The target is the lactose/cellobiose transporter subunit IIA of the PTS system from Lactobacillales; the sequence shown may be one domain of it.

Target sequence: MNDEQVQTVMSIIINAGEARSKSIEAIESIIKNDKKNCEECLKQAHLSLVEAHNDQTKLICLEANESDVELNLITIHSQDHLMTSLVINDLTQEIVKLTEKVNMLETKLNSKL

Starting nanobody, the binder, numbered sequentially along the chain as the target is: QVQLQESGGGLVQAGGSLRLSCAASAAISELLLSGWYRQAPGKERAAAAAADAGGNTYAADSVKGRFTISRDNAKNTVYLQMNSLKPEDTAVYYCAAVEGFPNGRGYWGQGTQVTVSS

In silico complex, binder last:
Amino acid sequence: MNDEQVQTVMSIIINAGEARSKSIEAIESIIKNDKKNCEECLKQAHLSLVEAHNDQTKLICLEANESDVELNLITIHSQDHLMTSLVINDLTQEIVKLTEKVNMLETKLNSKL
Amino acid sequence: QVQLQESGGGLVQAGGSLRLSCAASAAISELLLSGWYRQAPGKERAAAAAADAGGNTYAADSVKGRFTISRDNAKNTVYLQMNSLKPEDTAVYYCAAVEGFPNGRGYWGQGTQVTVSS
């Protein structure tokens, strides 16, 4: 791989991985009713996915500019990391909403005891 | 969760050497990718060197032949040996790692400063 492809592929992998980590941490936080940390983690996950998307765009631009983009396993793996992290982040947002509803119902139940 | 702790940064004269260490809180044999990124003043963070689970290594053209990445699975530590250092290598160096299947999670260290004086 040339240097531009190395930089882009490595950036995709780490930013997608970080977004996945922050998505899971957001869920863990809201389960503990830590809304502040949950919101911070979701923000960080979003920023990492934006960076990974920009890197994906750079990879497409490298190919379009007649750069020799090598099709190899690590490059393909970067795409699966990005896509799976996007899916996890989308589901995370729904899980957070569901958990907030559960937390509210739990609070209402406890207040009637 | 994996925690990454860098060490080994500091001040060195041009032509000198440093070895950076990145201690991981989990088995590094499970990592898809581990390596070092650097951010020079006023520049974007860029990959310096990385290694994958298969033992392949990757390095920026600017550091090829001067920087060597290695792993010690028994100590859960990734090393960056930096030789023939230049003032242009002055940056904050961050350890980064991504877990393999099934977790796929990624982590950054806090960074360590490397300063290369003329």

Every structure and every change in binding described here is computed; none has been measured.

## Step 1: Y to F at position 58

Y58 sits in the binder's CDR2, where its side chain rests against the target's M1 and M10. The substitution keeps the aromatic ring and removes the hydroxyl.

Following Y to F at position 58, this binder is predicted to bind the target less tightly than the starting design, which remains the incumbent. F58 lies against the target's M1 and V6. Nearby, the binder's Y37 loses its hydrogen bond to the backbone of M10, and the backbone of D61 loses its bond to D3, while K64 gains a salt bridge with D3. A likely reason is that phenylalanine cannot offer a polar group here, although Y58 makes no hydrogen bond in the incumbent.

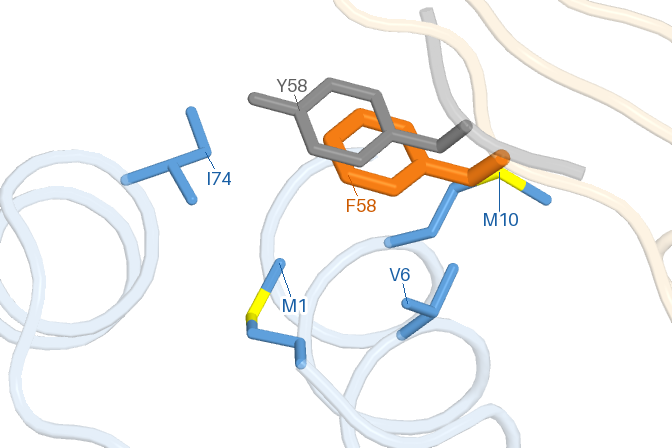
Close-up of Y to F at position 58, with the old side chain gray, the new one orange and the target's M1, V6, M10 and I74 blue. Throughout, dashed lines are the polar contacts of just the one model drawn; only those that persist from model to model count as bonds in the text.

## Step 2: L to F at position 31 and D to F at position 52

These two substitutions come together, L31 in CDR1 and D52 in CDR2. Neither old residue has a lasting contact with the target.

Predicted binding after L to F at position 31 with D to F at position 52 is better than that of the incumbent, so both are carried forward. F52 now lies against the target's M10 and I74, while F31 still touches nothing consistently. The binder's Y58 also shifts, leaving M1 and forming a hydrogen bond with D3. An aromatic ring plausibly suits the greasy M10 and I74 better than a charged aspartate does, but the pair was never separated, so the gain cannot be assigned to either substitution.

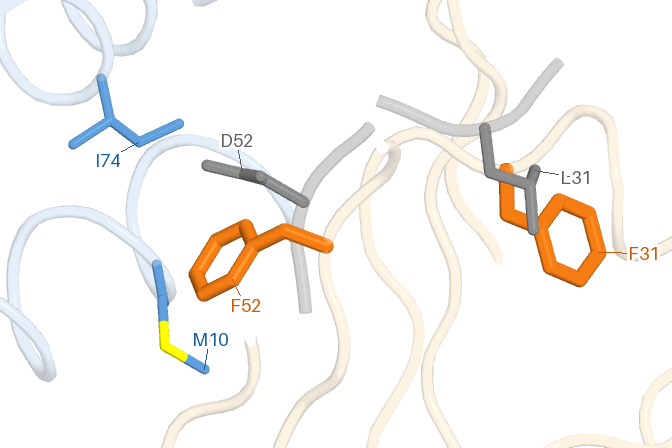
Close-up of L to F at position 31 and D to F at position 52, with the target's M10 and I74.

## Step 3: S to A at position 34

S34 is in CDR1 and has no steady contact with the target. Alanine removes its small hydroxyl.

It seems from the prediction that the S to A variant at position 34 binds the target about as strongly as the incumbent, which stays in place. A34 makes no steady contact either. The binder's F52 no longer reaches the target's I74, with no evident cost. The simplest inference is that this side chain matters little because it does not meet the target.

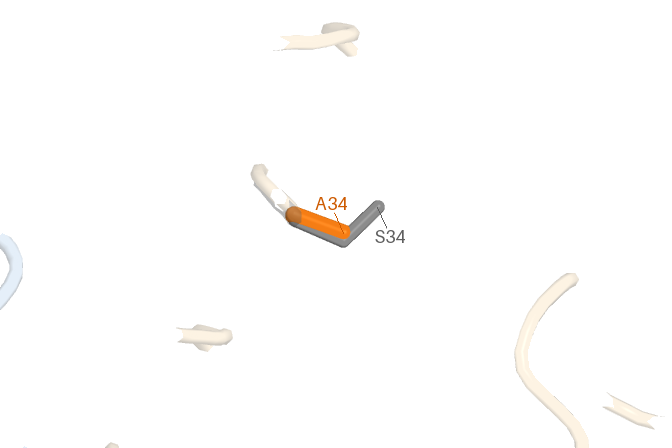
Close-up of S to A at position 34, where no target residue is close enough to be drawn.

## Step 4: L to E at position 32

L32, in CDR1, only grazes the target's I13 and H77. Glutamate replaces a greasy side chain with an acidic one.

Binding was evaluated computationally for L to E at position 32, which is predicted to help, and the substitution joins the incumbent. E32 hydrogen-bonds to the target's H77 and H81 and lies against H77. An acidic side chain is probably a better partner for these polar histidines than leucine, which cannot hydrogen-bond to them.

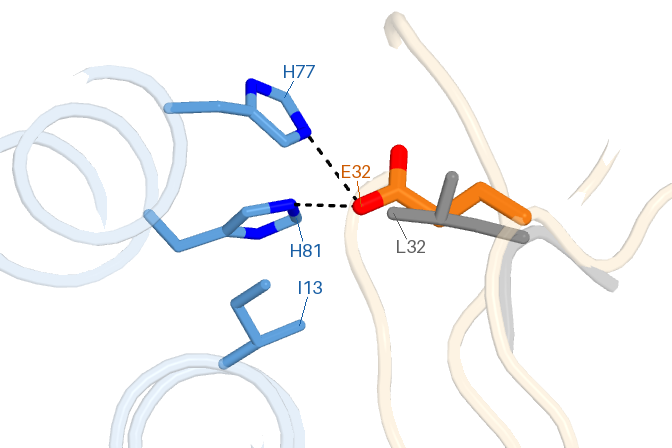
Close-up of L to E at position 32, with the target's I13, H77 and H81.

## Step 5: G to H at position 106

G106 is in CDR3 and works through its backbone, which hydrogen-bonds to the backbone of the target's G17 and also to S21. Histidine adds a sizable side chain.

The G to H mutation at position 106 severely compromises predicted affinity for the target, and the incumbent stands. The model does not place this variant reliably, so its new contacts cannot be described. Glycine has no side chain, and the likely problem is that there is little room for one where the two backbones meet.

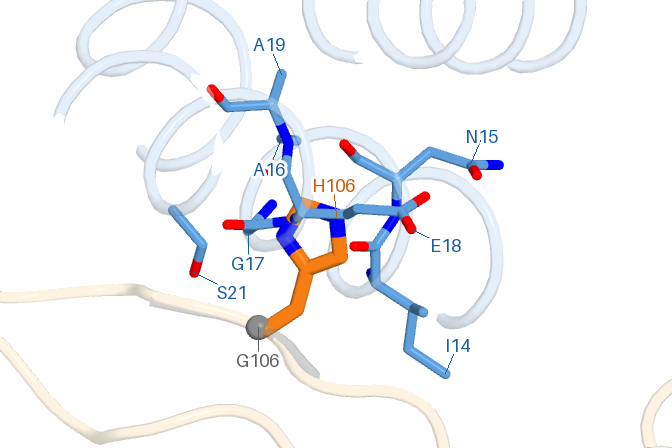
G to H at position 106, laid onto the earlier design's placement, with the target's I14, N15, A16, G17, E18, A19 and S21.

## Step 6: Y to V at position 58

In the incumbent, the binder's Y58 hydrogen-bonds to the target's D3 and Q7 and lies against V6 and M10. Valine is smaller and wholly nonpolar.

Binding to the target is what is examined for the Y to V variant at position 58, and the predicted result is a large loss relative to the incumbent, which is kept. V58 touches only V6. The binder's Y37 and A47 move onto M10, while L33 and F52 leave it. Valine probably falls short because it has neither the hydroxyl to bond with D3 and Q7 nor the ring to cover M10.

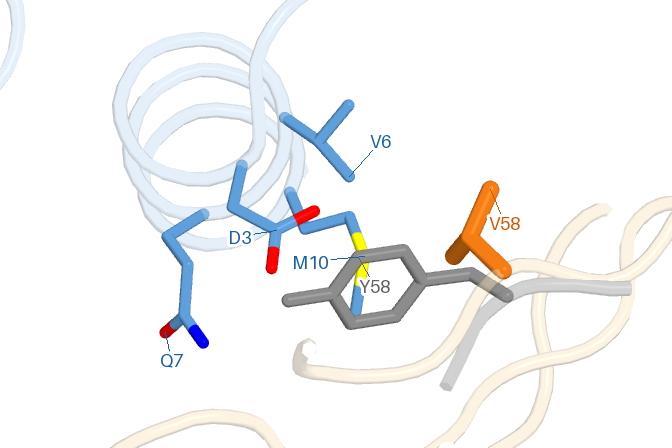
Close-up of Y to V at position 58, with the target's D3, V6, Q7 and M10.

## Step 7: G to D at position 106

This substitution returns to the CDR3 glycine whose backbone bonds to the target's G17 and S21, now adding a short, acidic side chain.

Following G to D at position 106, this binder is predicted to bind the target far less tightly than the incumbent, which is unchanged. Again the placement is too uncertain for new contacts to be read. Aspartate is smaller than histidine, so the inference is that even a modest side chain disturbs this close backbone contact.

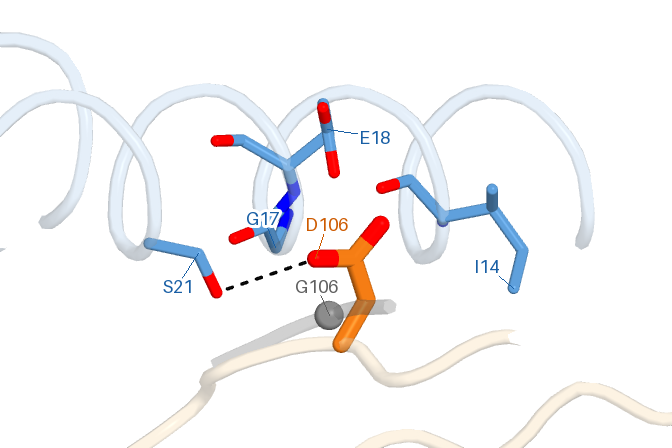
Close-up of G to D at position 106, with the target's I14, G17, E18 and S21.

## Step 8: Y to K at position 107

Y107, next along CDR3, just brushes the target's S21. Lysine exchanges the aromatic ring for a flexible, positively charged chain.

Predicted binding after Y to K at position 107 is worse than that of the incumbent, which stays. K107 comes near the target's K22, which carries the same charge. The binder's W108 gains a hydrogen bond to N15, evidently without making up the difference. Repulsion between the two lysines is a reasonable explanation.

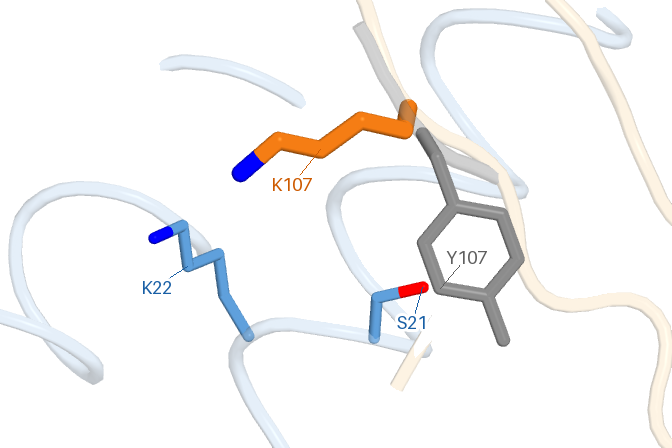
Close-up of Y to K at position 107, with the target's S21 and K22.

## Step 9: R to P at position 105

R105 is in CDR3, its long side chain lying along the target's R20, S21 and I24. Proline is much shorter and uncharged.

It seems from the prediction that the R to P variant at position 105 binds the target less strongly than the incumbent, which is retained. P105 reaches only S21, and the binder's Y107 now rests there too. The loss probably reflects the shorter side chain, which no longer covers R20 and I24.

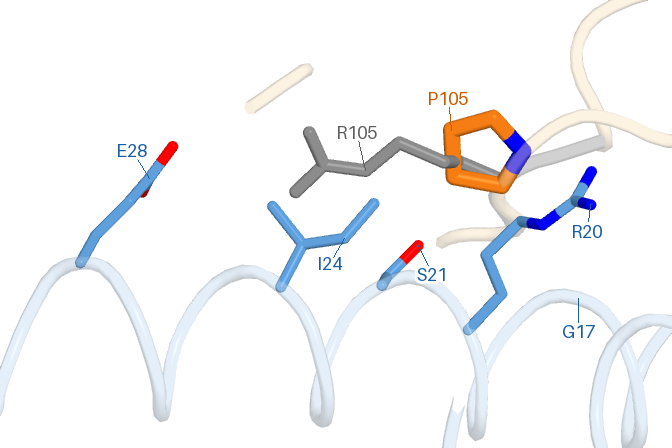
Close-up of R to P at position 105, with the target's G17, R20, S21, I24 and E28.

## Step 10: E to W at position 99

E99, also in CDR3, makes only marginal contact with the target's H81. Tryptophan is bulky and aromatic where glutamate is charged.

Binding was evaluated computationally for E to W at position 99, which is predicted neither to help nor to hurt, so the incumbent is unchanged. W99 finds no lasting contact of its own. The binder's E32 settles against H81 and Y107 against S21. Position 99 probably lies too far out for its side chain to count for much.

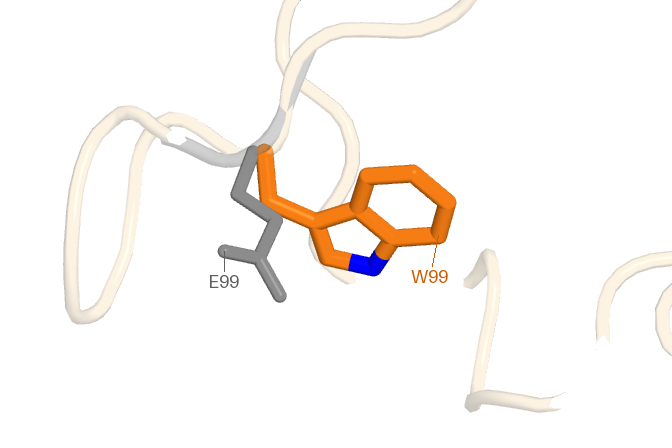
Close-up of E to W at position 99, where no target residue is close enough to be drawn.

## Step 11: Y to W at position 107

The binder's Y107, which brushes the target's S21, is exchanged here for a larger aromatic residue.

The Y to W mutation at position 107 spares predicted affinity for the target, and the incumbent stays. W107 rests more firmly against S21, but this brings no visible benefit. Unlike lysine, tryptophan brings no positive charge near K22, which may be why it is tolerated.

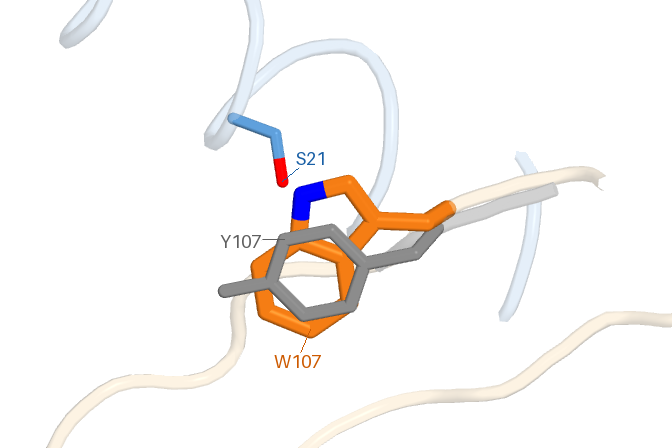
Close-up of Y to W at position 107, with the target's S21.

## Step 12: L to M at position 33

L33, in CDR1, sits against the target's M10, I13 and I14. Methionine is also nonpolar and of similar size, but more flexible.

Binding to the target is what is examined for the L to M variant at position 33, and the predicted result is parity with the incumbent, which is kept. M33 still covers M10 and I13 but leaves I14, as does the binder's Y37. The likely reason for so little change is that one greasy side chain replaces another.

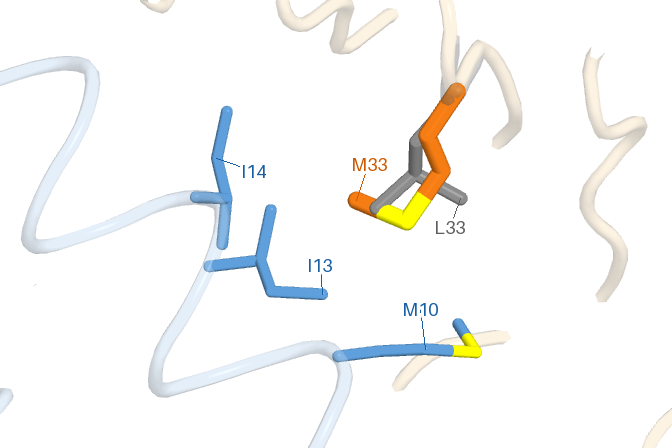
Close-up of L to M at position 33, with the target's M10, I13 and I14.

## Step 13: G to Y at position 106

Here the same CDR3 glycine, bonded through its backbone to the target's G17 and S21, receives a large aromatic side chain.

Following G to Y at position 106, this binder is predicted to bind the target far less tightly than the incumbent, which remains. No dependable arrangement emerges from the model. Tyrosine, histidine and aspartate differ in charge and size, so what they share, a side chain where glycine has none, is the likeliest culprit.

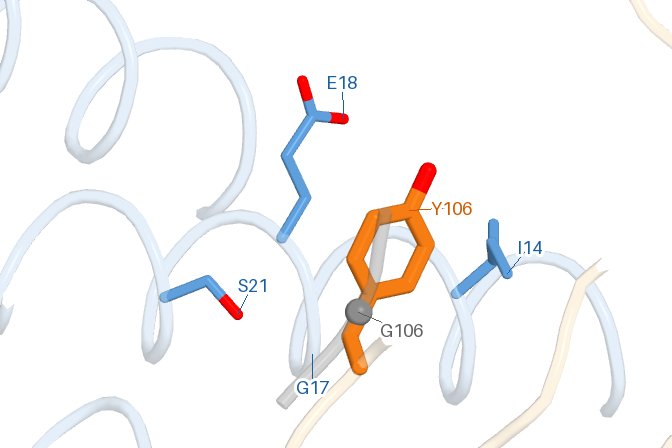
Close-up of G to Y at position 106, with the target's I14, G17, E18 and S21.

## Step 14: Y to A at position 58

The binder's Y58, bonded to the target's D3 and Q7 and resting on V6 and M10, is cut back to a single methyl group.

Predicted binding after Y to A at position 58 is far worse than that of the incumbent, which holds. A58 scarcely meets V6. The binder's A47 moves against Q7 and R105 hydrogen-bonds to S21, apparently too little to compensate. As with valine, the probable cause is the loss of both the ring and the hydroxyl.

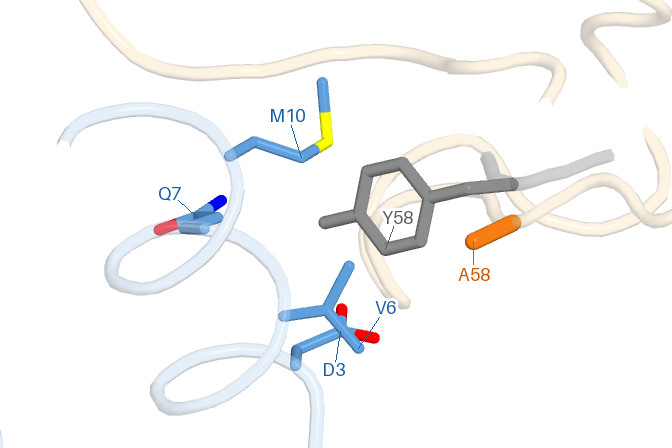
Close-up of Y to A at position 58, with the target's D3, V6, Q7 and M10.

## Step 15: G to Y at position 104

G104, in CDR3, has only fleeting contact with the target's G17, R20 and H81. Tyrosine gives this position a broad side chain.

It seems from the prediction that the G to Y variant at position 104 binds the target more strongly than the incumbent, and the substitution is carried forward. Y104 lies against R20 and H81. Its aromatic ring probably covers target surface that glycine leaves exposed.

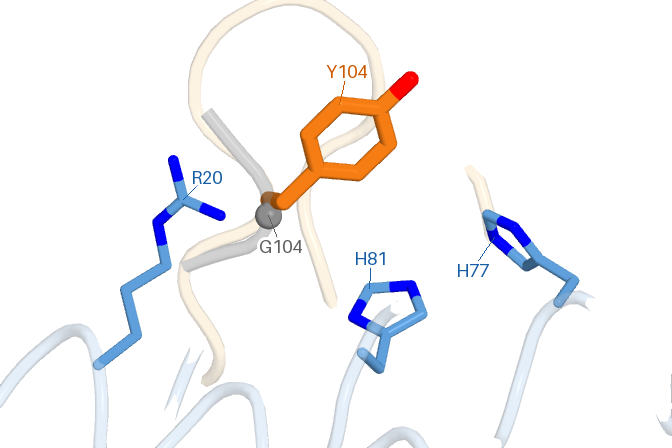
Close-up of G to Y at position 104, with the target's R20, H77 and H81.

## Step 16: V to L at position 98

V98, in CDR3, nestles against the target's I13 and I14. Leucine is equally greasy but slightly larger.

Binding was evaluated computationally for V to L at position 98, which is predicted to hurt, leaving the incumbent in place. L98 keeps I13 but trades I14 for H81. The binder's L33 leaves I13, and the backbone of G106 loses its bond to S21, although Y37 regains one to the backbone of M10. The extra bulk may upset a close fit.

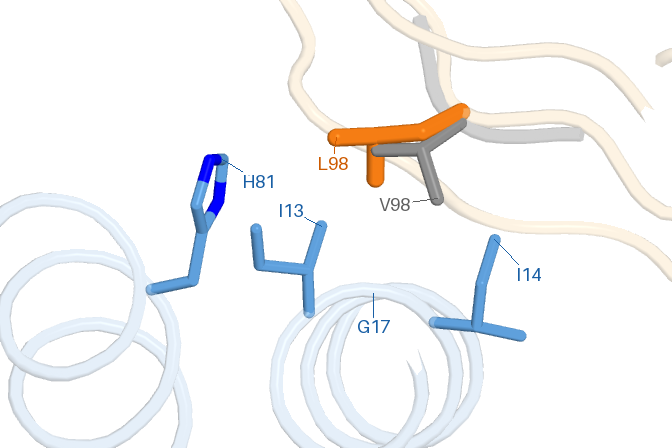
Close-up of V to L at position 98, with the target's I13, I14, G17 and H81.

## Step 17: Y to W at position 58 and V to R at position 98

Two substitutions arrive together. The binder's Y58 bonds to the target's D3 and Q7 and rests on both, as well as on V6 and M10; V98 sits against I13 and I14.

The paired Y to W mutation at position 58 and V to R at position 98 severely compromise predicted affinity for the target, and the incumbent is kept. W58 retains its bond to D3 and its packing but loses the bond to Q7. R98 bonds to H77 and leaves I14, while the binder's E32 loses its hydrogen bonds to H77 and H81. Placing a charged arginine among isoleucines is a plausible cost, but the pair leaves the blame undivided.

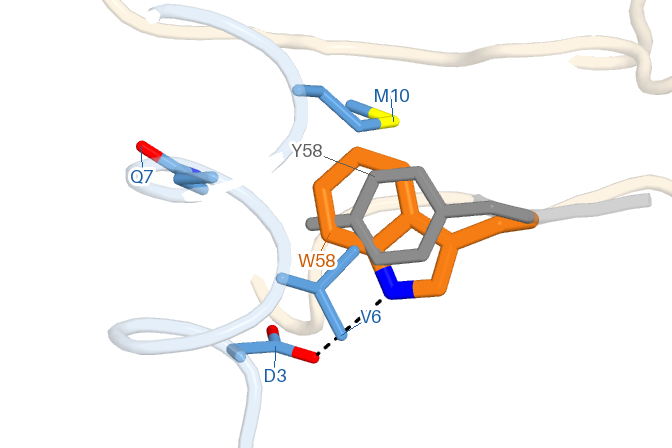
Close-up of Y to W at position 58, with the target's D3, V6, Q7 and M10.

## The final design

The overall best is the design from step 15, carrying F31, E32, F52 and Y104. It is predicted to bind far better than the starting nanobody.

Final nanobody sequence: QVQLQESGGGLVQAGGSLRLSCAASAAISEFELSGWYRQAPGKERAAAAAAFAGGNTYAADSVKGRFTISRDNAKNTVYLQMNSLKPEDTAVYYCAAVEGFPNYRGYWGQGTQVTVSS

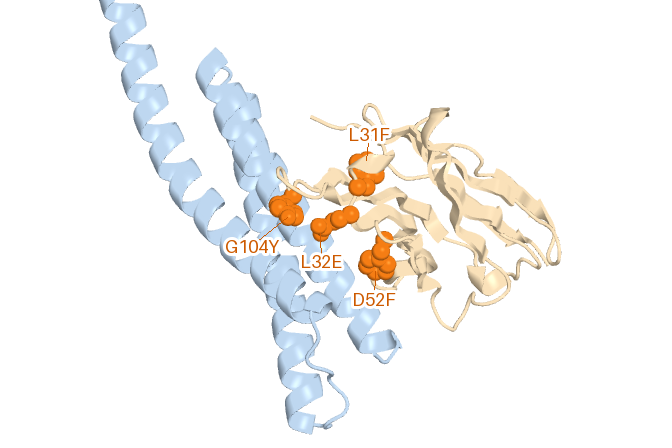
The whole final complex, with the target pale blue, the binder pale orange, and the side chains that differ from the start shown as orange spheres.

## What this target wants from a binder

The predictions favor a binder that covers the target's greasy helical surface and places polar groups at its edges. At the center, position 33 needs a nonpolar side chain against M10 and I13; leucine and methionine serve equally well. Position 98 favors compact valine beside I13 and I14. Leucine is predicted to be worse there, and arginine appears only in a losing pair.

Position 58 favors tyrosine, which combines a ring over V6 and M10 with hydrogen bonds to D3 and Q7. Phenylalanine, valine and alanine all lose predicted binding; tryptophan was tried only alongside arginine at 98, so its own effect is unknown. An aromatic residue at 52 can reach M10, but its benefit is not separated from that of the change at 31.

Toward the histidines, position 32 favors an acidic side chain that can bond to H77 and H81, and position 104 favors a tyrosine over R20 and H81. Position 105 favors a long arginine along S21 and I24 over a short proline.

Position 106 should stay glycine, since every side chain tried there is predicted to be very costly to the backbone contact with G17 and S21. At 107, aromatic residues are acceptable, but a positive charge near K22 is best avoided. Positions 34 and 99 tolerated the single change tried at each, so they look like poor places to seek large gains.